Binder notes: what improves a minibinder against a Chloroflexota NUDIX domain protein

The most distinctive residue of this site is an arginine, a positive charge in a patch that is otherwise rich in glutamate and aspartate. Beside it sits a phenylalanine, and a short way off lies a greasy area of methionine, leucine and valine. The target is a NUDIX domain-containing protein from a Chloroflexota bacterium, and the binder is a 63-residue helical minibinder. Binding effects here are all estimated from modelled structures, and no experiment has tested them.

Target sequence: MVEPVNSIAEVCPPPRIRVISLALIRRPSTGGWLAVRGEDARKGEVFYRPAGGGVEFGESSQDAVCREMMEEFGALVQPVRLMGTSENIFTYMGNTGHEIVFLWECRFVDERFYALDEIVSADDDGNRAPAHWIDPDDLAARGIPLYPDGLPELLKKVIEA
Starting binder sequence: MSVDDFLNLMFAPYISEDERRRFADAADEYAEEDLDPETRRELRREKREIMRRAMERKRRGRR

In silico complex, binder last:
Amino acid sequence: MVEPVNSIAEVCPPPRIRVISLALIRRPSTGGWLAVRGEDARKGEVFYRPAGGGVEFGESSQDAVCREMMEEFGALVQPVRLMGTSENIFTYMGNTGHEIVFLWECRFVDERFYALDEIVSADDDGNRAPAHWIDPDDLAARGIPLYPDGLPELLKKVIEA
Amino acid sequence: MSVDDFLNLMFAPYISEDERRRFADAADEYAEEDLDPETRRELRREKREIMRRAMERKRRGRR
Repeated sequence: MVEPVNSIAEVCPPPRIRVISLALIRRPSTGGWLAVRGEDARKGEVFYRPAGGGVEFGESSQDAVCREMMEEFGALVQPVRLMGTSENIFTYMGNTGHEIVFLWECRFVDERFYALDEIVSADDDGNRAPAHWIDPDDLAARGIPLYPDGLPELLKKVIEA
Repeated sequence: MSVDDFLNLMFAPYISEDERRRFADAADEYAEEDLDPETRRELRREKREIMRRAMERKRRGRR
């Protein structure tokens, strides 16, 4: 899932396949995973997904995850390993989305970020939700999706290493 | 790993010593728990701009 981009140019954009890179960050103290809460009012759905964003032309997915975490949270992350890729075709706010997703295990370089229960998105327009630490099993028990599809199973493999 | 060590590892030669110093100083202040929202935004903007320039140089292969 990708957050909608609010701009005049985005009102009527042509459909495109996006390449995105997401950060999988585990809290050492609790084992929770960093995720951002989203809502789709058209579906009446609350969901979570890792933070990240679009890979730019000429940019590796590894560099993209670092850039996106800096842009969204002012946080420097170290990519550890590529845990997988997925193809994600979905509907969000009534629009079809199509993404190729790189899933990077990452660690905060500044360990003080692990002490924060909520990592604030410092965007200028107030549209971005903060990041929280989530437990995939708790979300599943509550019927709250953790996207992209297949992510909860992937995260179990990270733990079992 | 320190912020400076990481920037050197990932972005040398695409980031100057002055840029690394300014980034590290901004990053250290940014992590303060009681930082007011306006200062936090300014520090974040500075860190983002330094990284944006370094990433752009890296994409283009400039030194």

In this numbering the arginine is R112 and its neighbor is F113. The acidic residues include E71 and E72 on a helix and D123 and D124 in a loop; the greasy area includes M70, L76 and V109. Each step below changes one binder residue in the template, meaning the best design so far. The starting binder is the first template, and its modelled placement on the target is not reliable, so its contacts cannot be read.

Step 1 is V3→Y, near the start of the binder's first helix. It seems that the V3→Y variant binds the target less strongly than the template, by prediction. Neither version has a placement that can be trusted, so the contacts cannot say why tyrosine does worse than valine here. The template keeps V3.

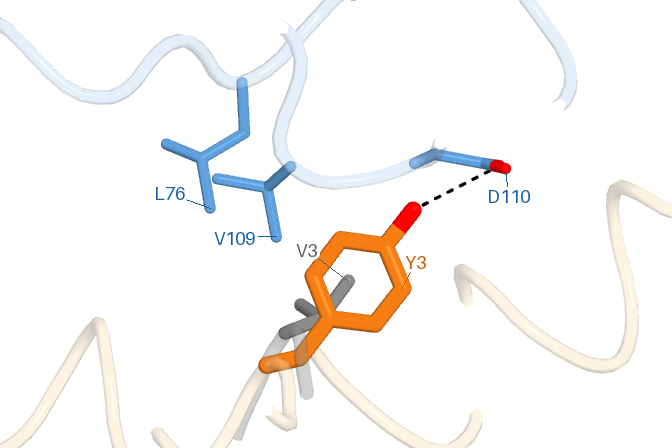
Close-up of V3→Y, with the old side chain in gray, the new one in orange and target residues L76, V109 and D110 in blue. Dashes in these pictures mark polar contacts in a single prediction; a bond that most other predictions lack is treated as absent in the text.

Step 2 is A31→L, in the loop between the binder's second and third helices. Introducing A31→L into the binder raises its predicted affinity for the target by a wide margin. The model now has a dependable placement, in which L31 rests against the target's R112 and F113. A plausible reason is that leucine offers a larger nonpolar surface than alanine. L31 joins the template.

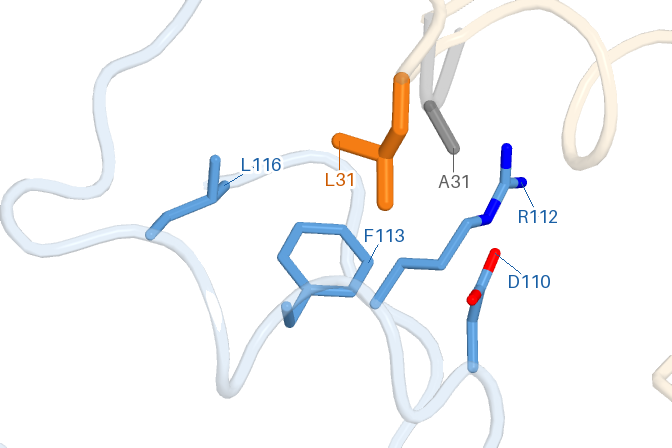
Close-up of A31→L, with target residues D110, R112, F113 and L116.

Step 3 is L31→N, at the same loop position. Carrying L31→N, the binder is predicted to bind far worse than the template. Leucine's contacts with R112 and F113 can no longer be counted on, because the model loses its reliable placement. Asparagine is polar, and probably a poor replacement for a greasy side chain against F113. L31 stays.

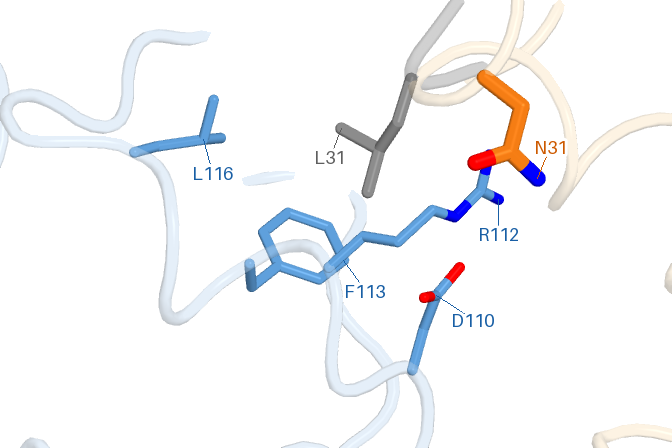
Close-up of L31→N, the variant laid onto the earlier design's pose, with target residues D110, R112, F113 and L116.

Step 4 is R44→K, in the binder's third helix. Predicted binding affinity following R44→K turns out higher. The arginine touches G74 and forms a salt bridge with the target's D123. The lysine keeps both, adds contact with F73, and hydrogen-bonds to the backbone of E71 and E72. The added contacts probably help, since the positive charge facing D123 is preserved. A contact between the binder's R59 and G58 is lost elsewhere. K44 enters the template.

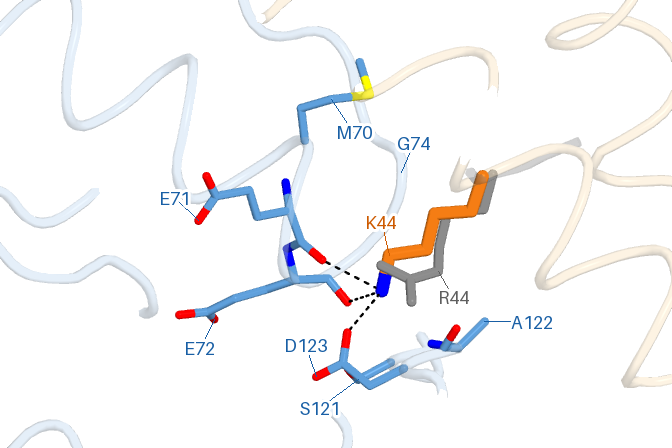
Close-up of R44→K, with target residues M70, E71, E72, G74, S121, A122 and D123.

Step 5 is K47→M, one helical turn further along the third helix. Once K47→M is introduced, the modelled interaction between this binder and the target strengthens. The lysine lies against M70 and G74 and hydrogen-bonds to the backbone of G74. Methionine gives up that bond but keeps both contacts. An uncharged, flexible side chain may simply suit the neighborhood of M70 better than a charged one. M47 enters the template.

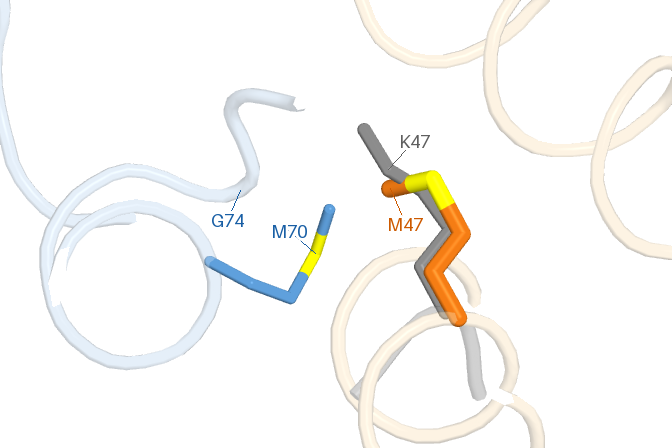
Close-up of K47→M, with target residues M70 and G74.

Step 6 is L31→G, back in the loop. With L31→G, the predicted association of this binder with the target seems to deteriorate badly. Where leucine sits against R112 and F113, glycine makes only marginal contact with D110 and R112. Having no side chain, it likely leaves F113 uncovered. The loss spreads: L7 leaves L76, A27 loses its backbone hydrogen bond to R112, and R41 loses D123, while V3 gains L76 and R59 gains G58. L31 stays.

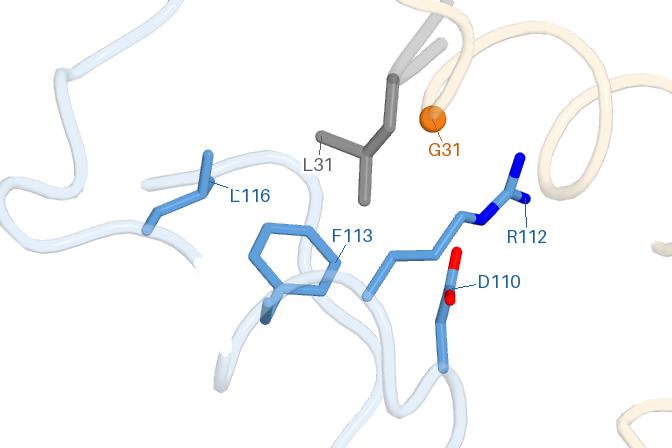
Close-up of L31→G, with target residues D110, R112, F113 and L116.

Step 7 is R41→H, in the third helix. It seems that the R41→H variant binds the target about as strongly as the template, by prediction. The arginine contacts A122 and D123 and forms a salt bridge with D124. Histidine gives up the salt bridge, stays against D123 and hydrogen-bonds to the backbone of A122. The new bond may offset the lost charge pairing. Elsewhere Y30 leaves A122 and R59 gains G58. The template keeps R41.

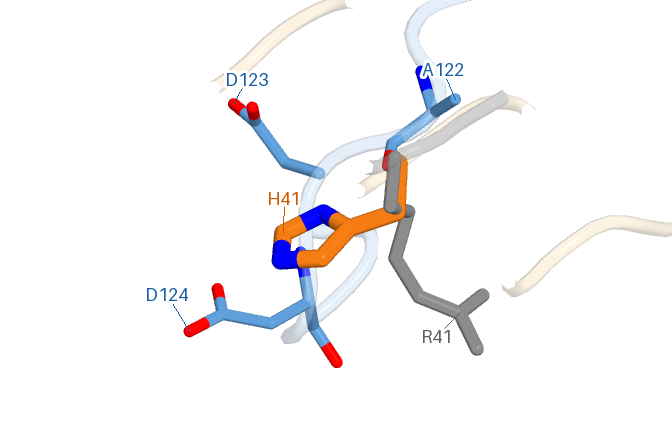
Close-up of R41→H, with target residues A122, D123 and D124.

Step 8 is F23→Y, in the second helix. Introducing F23→Y into the binder lowers its predicted affinity for the target. Phenylalanine lies against both M70 and L76, whereas tyrosine keeps only M70. The added hydroxyl is probably unwelcome in such a greasy spot. L7 also leaves L76, and A27 and D28 lose their backbone hydrogen bonds to R112; new contacts from V3 to V109 and D110, and a salt bridge from K44 to D124, do not make up for this. F23 stays.

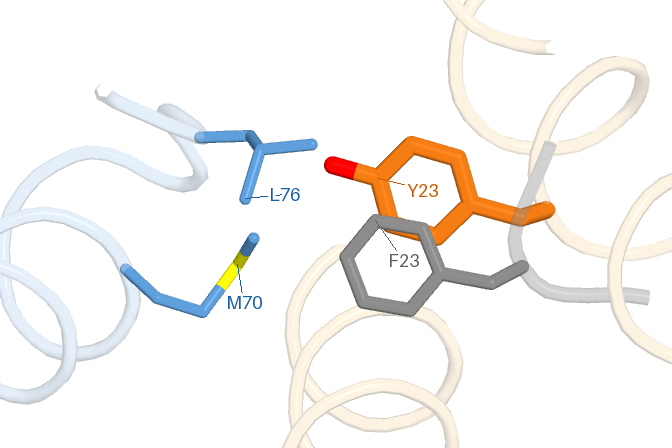
Close-up of F23→Y, with target residues M70 and L76.

Step 9 is F6→Y, in the first helix. Carrying F6→Y, the binder is predicted to bind much like the template. Phenylalanine touches L76, V77, Q78 and V109. Tyrosine keeps L76, Q78 and V109 and hydrogen-bonds to the backbone of V77, while K44 loses a hydrogen bond to S121 elsewhere. The ring is retained, and the hydroxyl has a polar partner, which may be why little changes. The template keeps F6.

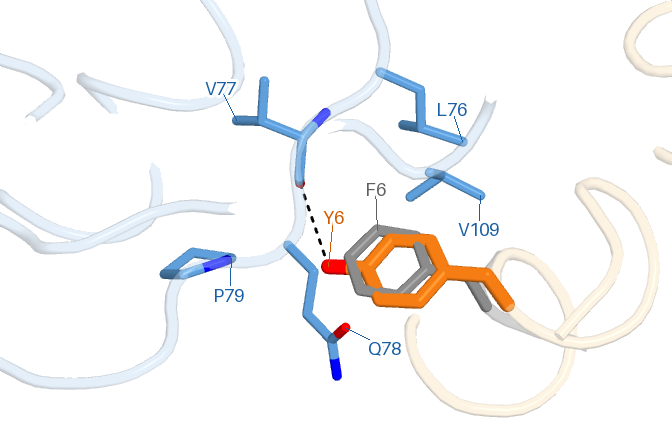
Close-up of F6→Y, with target residues L76, V77, Q78, P79 and V109.

Step 10 is R59→A, toward the end of the third helix. Predicted binding affinity following R59→A turns out about unchanged. The arginine forms salt bridges with the target's E56 and E59, but also lies near R67, another positive charge. Alanine has no lasting contact with the target. Repulsion from R67 may cancel some of what the salt bridges offer. The template keeps R59.

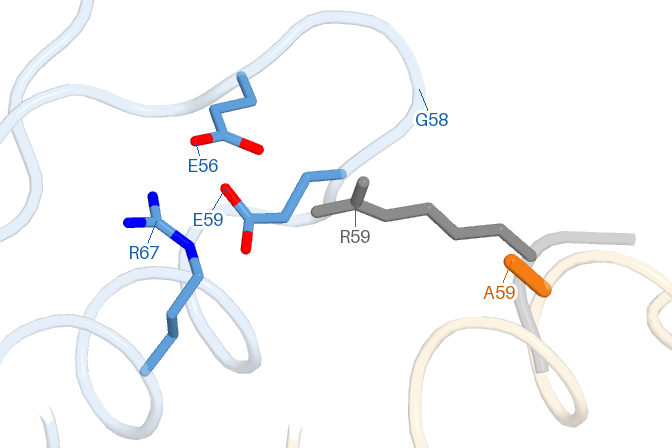
Close-up of R59→A, with target residues E56, G58, E59 and R67.

Step 11 is M47→L, in the third helix. Once M47→L is introduced, the modelled interaction between this binder and the target weakens greatly. Methionine rests against M70 and G74, while leucine only grazes them. Both are nonpolar, so greasiness alone does not decide this position; the longer, unbranched methionine probably reaches the surface better. M47 stays.

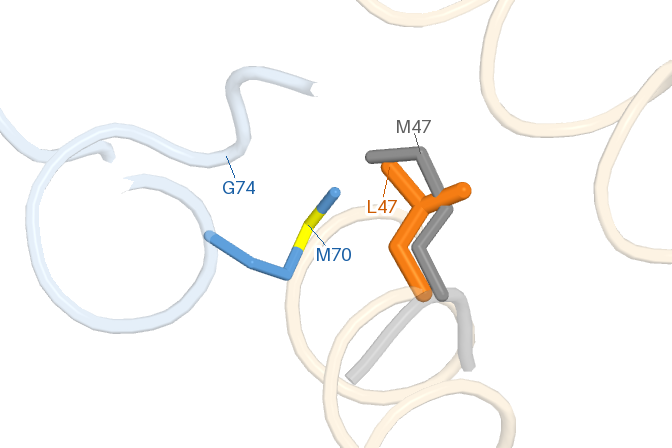
Close-up of M47→L, with target residues M70 and G74.

Step 12 is F23→E, in the second helix. With F23→E, the predicted association of this binder with the target seems to deteriorate severely. Phenylalanine's contacts with M70 and L76 give way to a model without a trustworthy placement. A negative charge is likely a bad match for two nonpolar side chains. F23 stays.

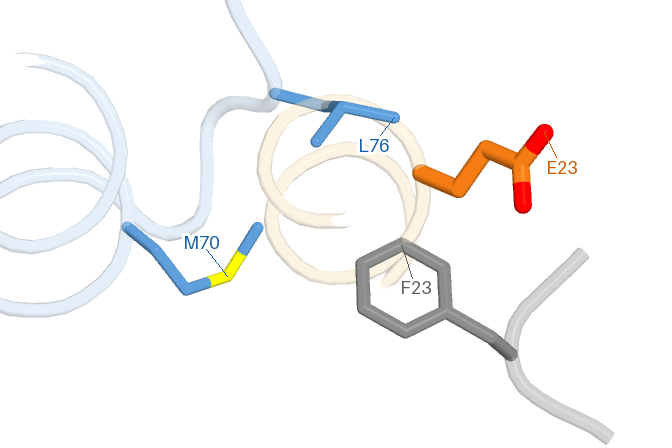
Close-up of F23→E, the variant laid onto the earlier design's pose, with target residues M70 and L76.

Step 13 is E32→Q, in the loop next to L31. It seems that the E32→Q variant binds the target about as strongly as the template, by prediction. Both side chains make only slight contact with R112. Removing the negative charge probably matters little because the glutamate is hardly engaged with the arginine. The template keeps E32.

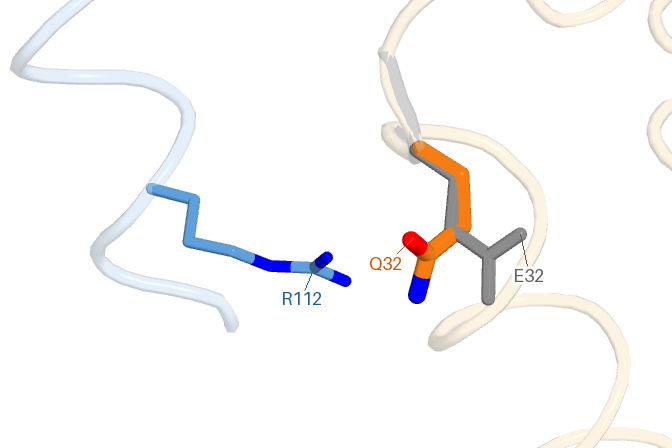
Close-up of E32→Q, with target residue R112.

Step 14 is R41→A, at the position that took histidine in step 7. Introducing R41→A into the binder keeps its predicted affinity for the target about the same. The contacts with A122 and D123 and the salt bridge with D124 shrink to a faint touch on A122. Because both histidine and alanine are tolerated, the arginine's charge seems to add little here. The template keeps R41.

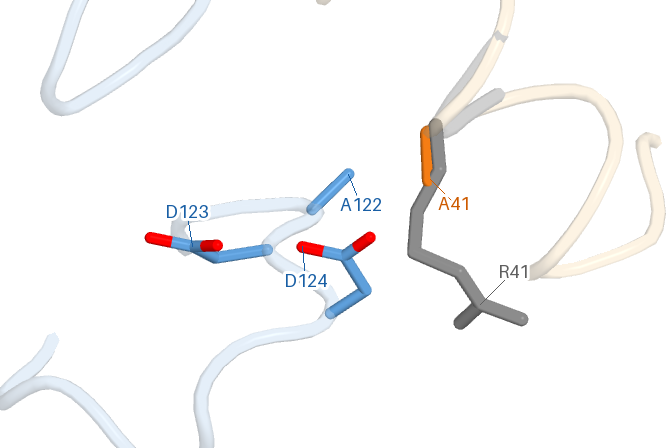
Close-up of R41→A, with target residues A122, D123 and D124.

Step 15 is L31→W, in the loop. Carrying L31→W, the binder is predicted to bind far worse than the template. Yet tryptophan keeps R112 and F113, adds D110 and L116, and hydrogen-bonds to D110. M55, K58 and R59 also gain contacts, with C66, D63 and G58. Against that, A27 and D28 lose their backbone hydrogen bonds to R112, and Y30 loses its hydrogen bond to the backbone of F73. The bulky ring may cost more around it than it gains. L31 stays.

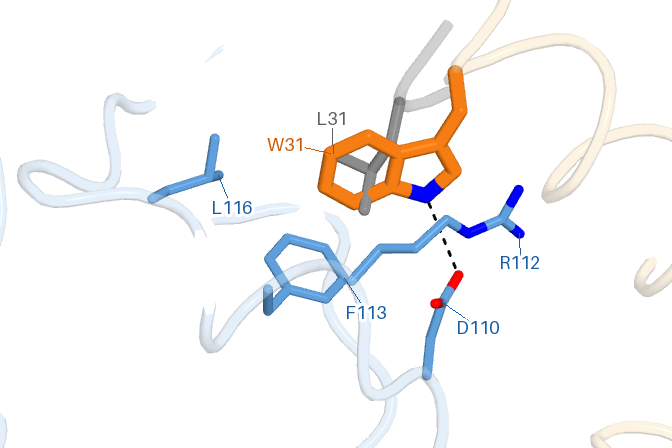
Close-up of L31→W, with target residues D110, R112, F113 and L116.

Step 16 is D28→L, in the second helix. Predicted binding affinity following D28→L turns out far lower. The aspartate forms a salt bridge with R112 as well as a backbone hydrogen bond to it; leucine keeps only the backbone bond, and the whole binder shifts on the target. Losing the negative charge opposite R112 is the likely cause. D28 stays.

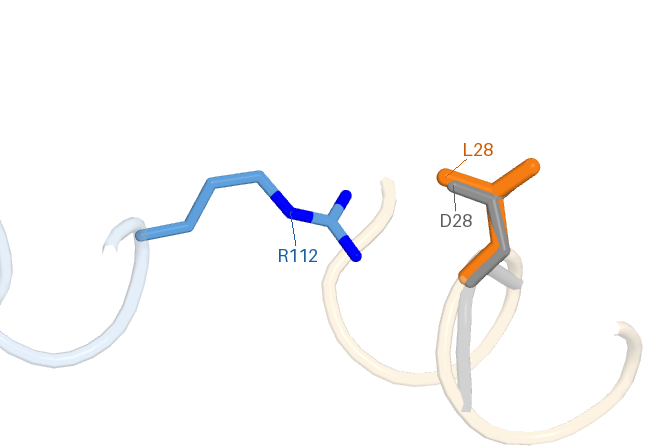
Close-up of D28→L, with target residue R112.

Step 17 is F6→M, in the first helix. Once F6→M is introduced, the modelled interaction between this binder and the target strengthens. Methionine keeps L76, Q78 and V109 but drops V77. Elsewhere M10 gains L76 and R59 gains G58. The position's own contacts do not explain the gain; a flexible nonpolar side chain may let its neighbors settle better. M6 enters the template.

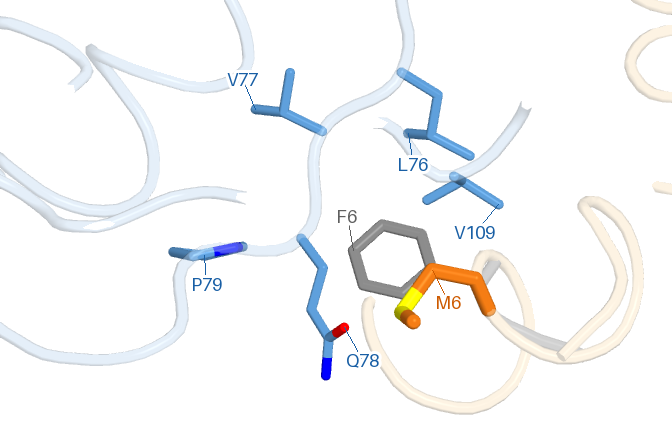
Close-up of F6→M, with target residues L76, V77, Q78, P79 and V109.

That last template is the best design overall. It carries A31→L, R44→K, K47→M and F6→M, and is predicted to bind far better than the starting binder.

Final binder sequence: MSVDDMLNLMFAPYISEDERRRFADAADEYLEEDLDPETRRELKREMREIMRRAMERKRRGRR

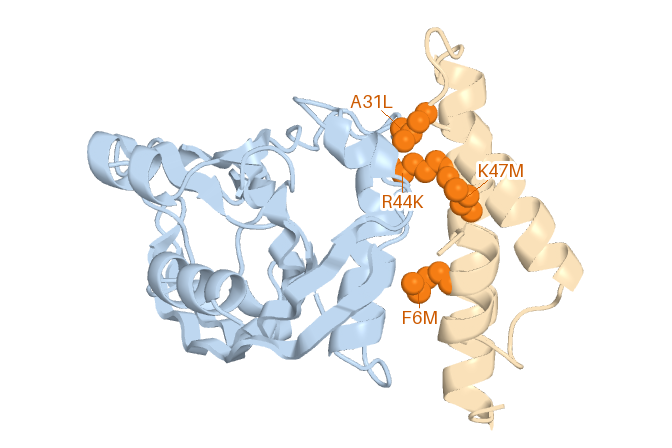
The whole final complex, with the target in pale blue, the binder in pale orange and the side chains that differ from the start as orange spheres.

What this target wants, as far as the predictions go, is a greasy core framed by a few well-placed charges. Position 31 favors leucine against R112 and F113: alanine, asparagine, glycine and tryptophan all do much worse. Position 23 favors phenylalanine against M70 and L76, and a hydroxyl or a negative charge there is best avoided. Position 47 favors methionine beside M70 and G74, over both lysine and leucine. Position 6 accepts phenylalanine or tyrosine and does better with methionine, though the reason is uncertain. Among the charges, an aspartate at 28 to pair with R112 looks important, and a lysine at 44, near E71, E72 and D123, is favored over arginine. The charges at 32, 41 and 59 appear dispensable, so a salt bridge seen in a model is not by itself a reason to protect a residue. Nor are extra contacts a guarantee, as tryptophan at 31 shows: check what the neighboring residues lose.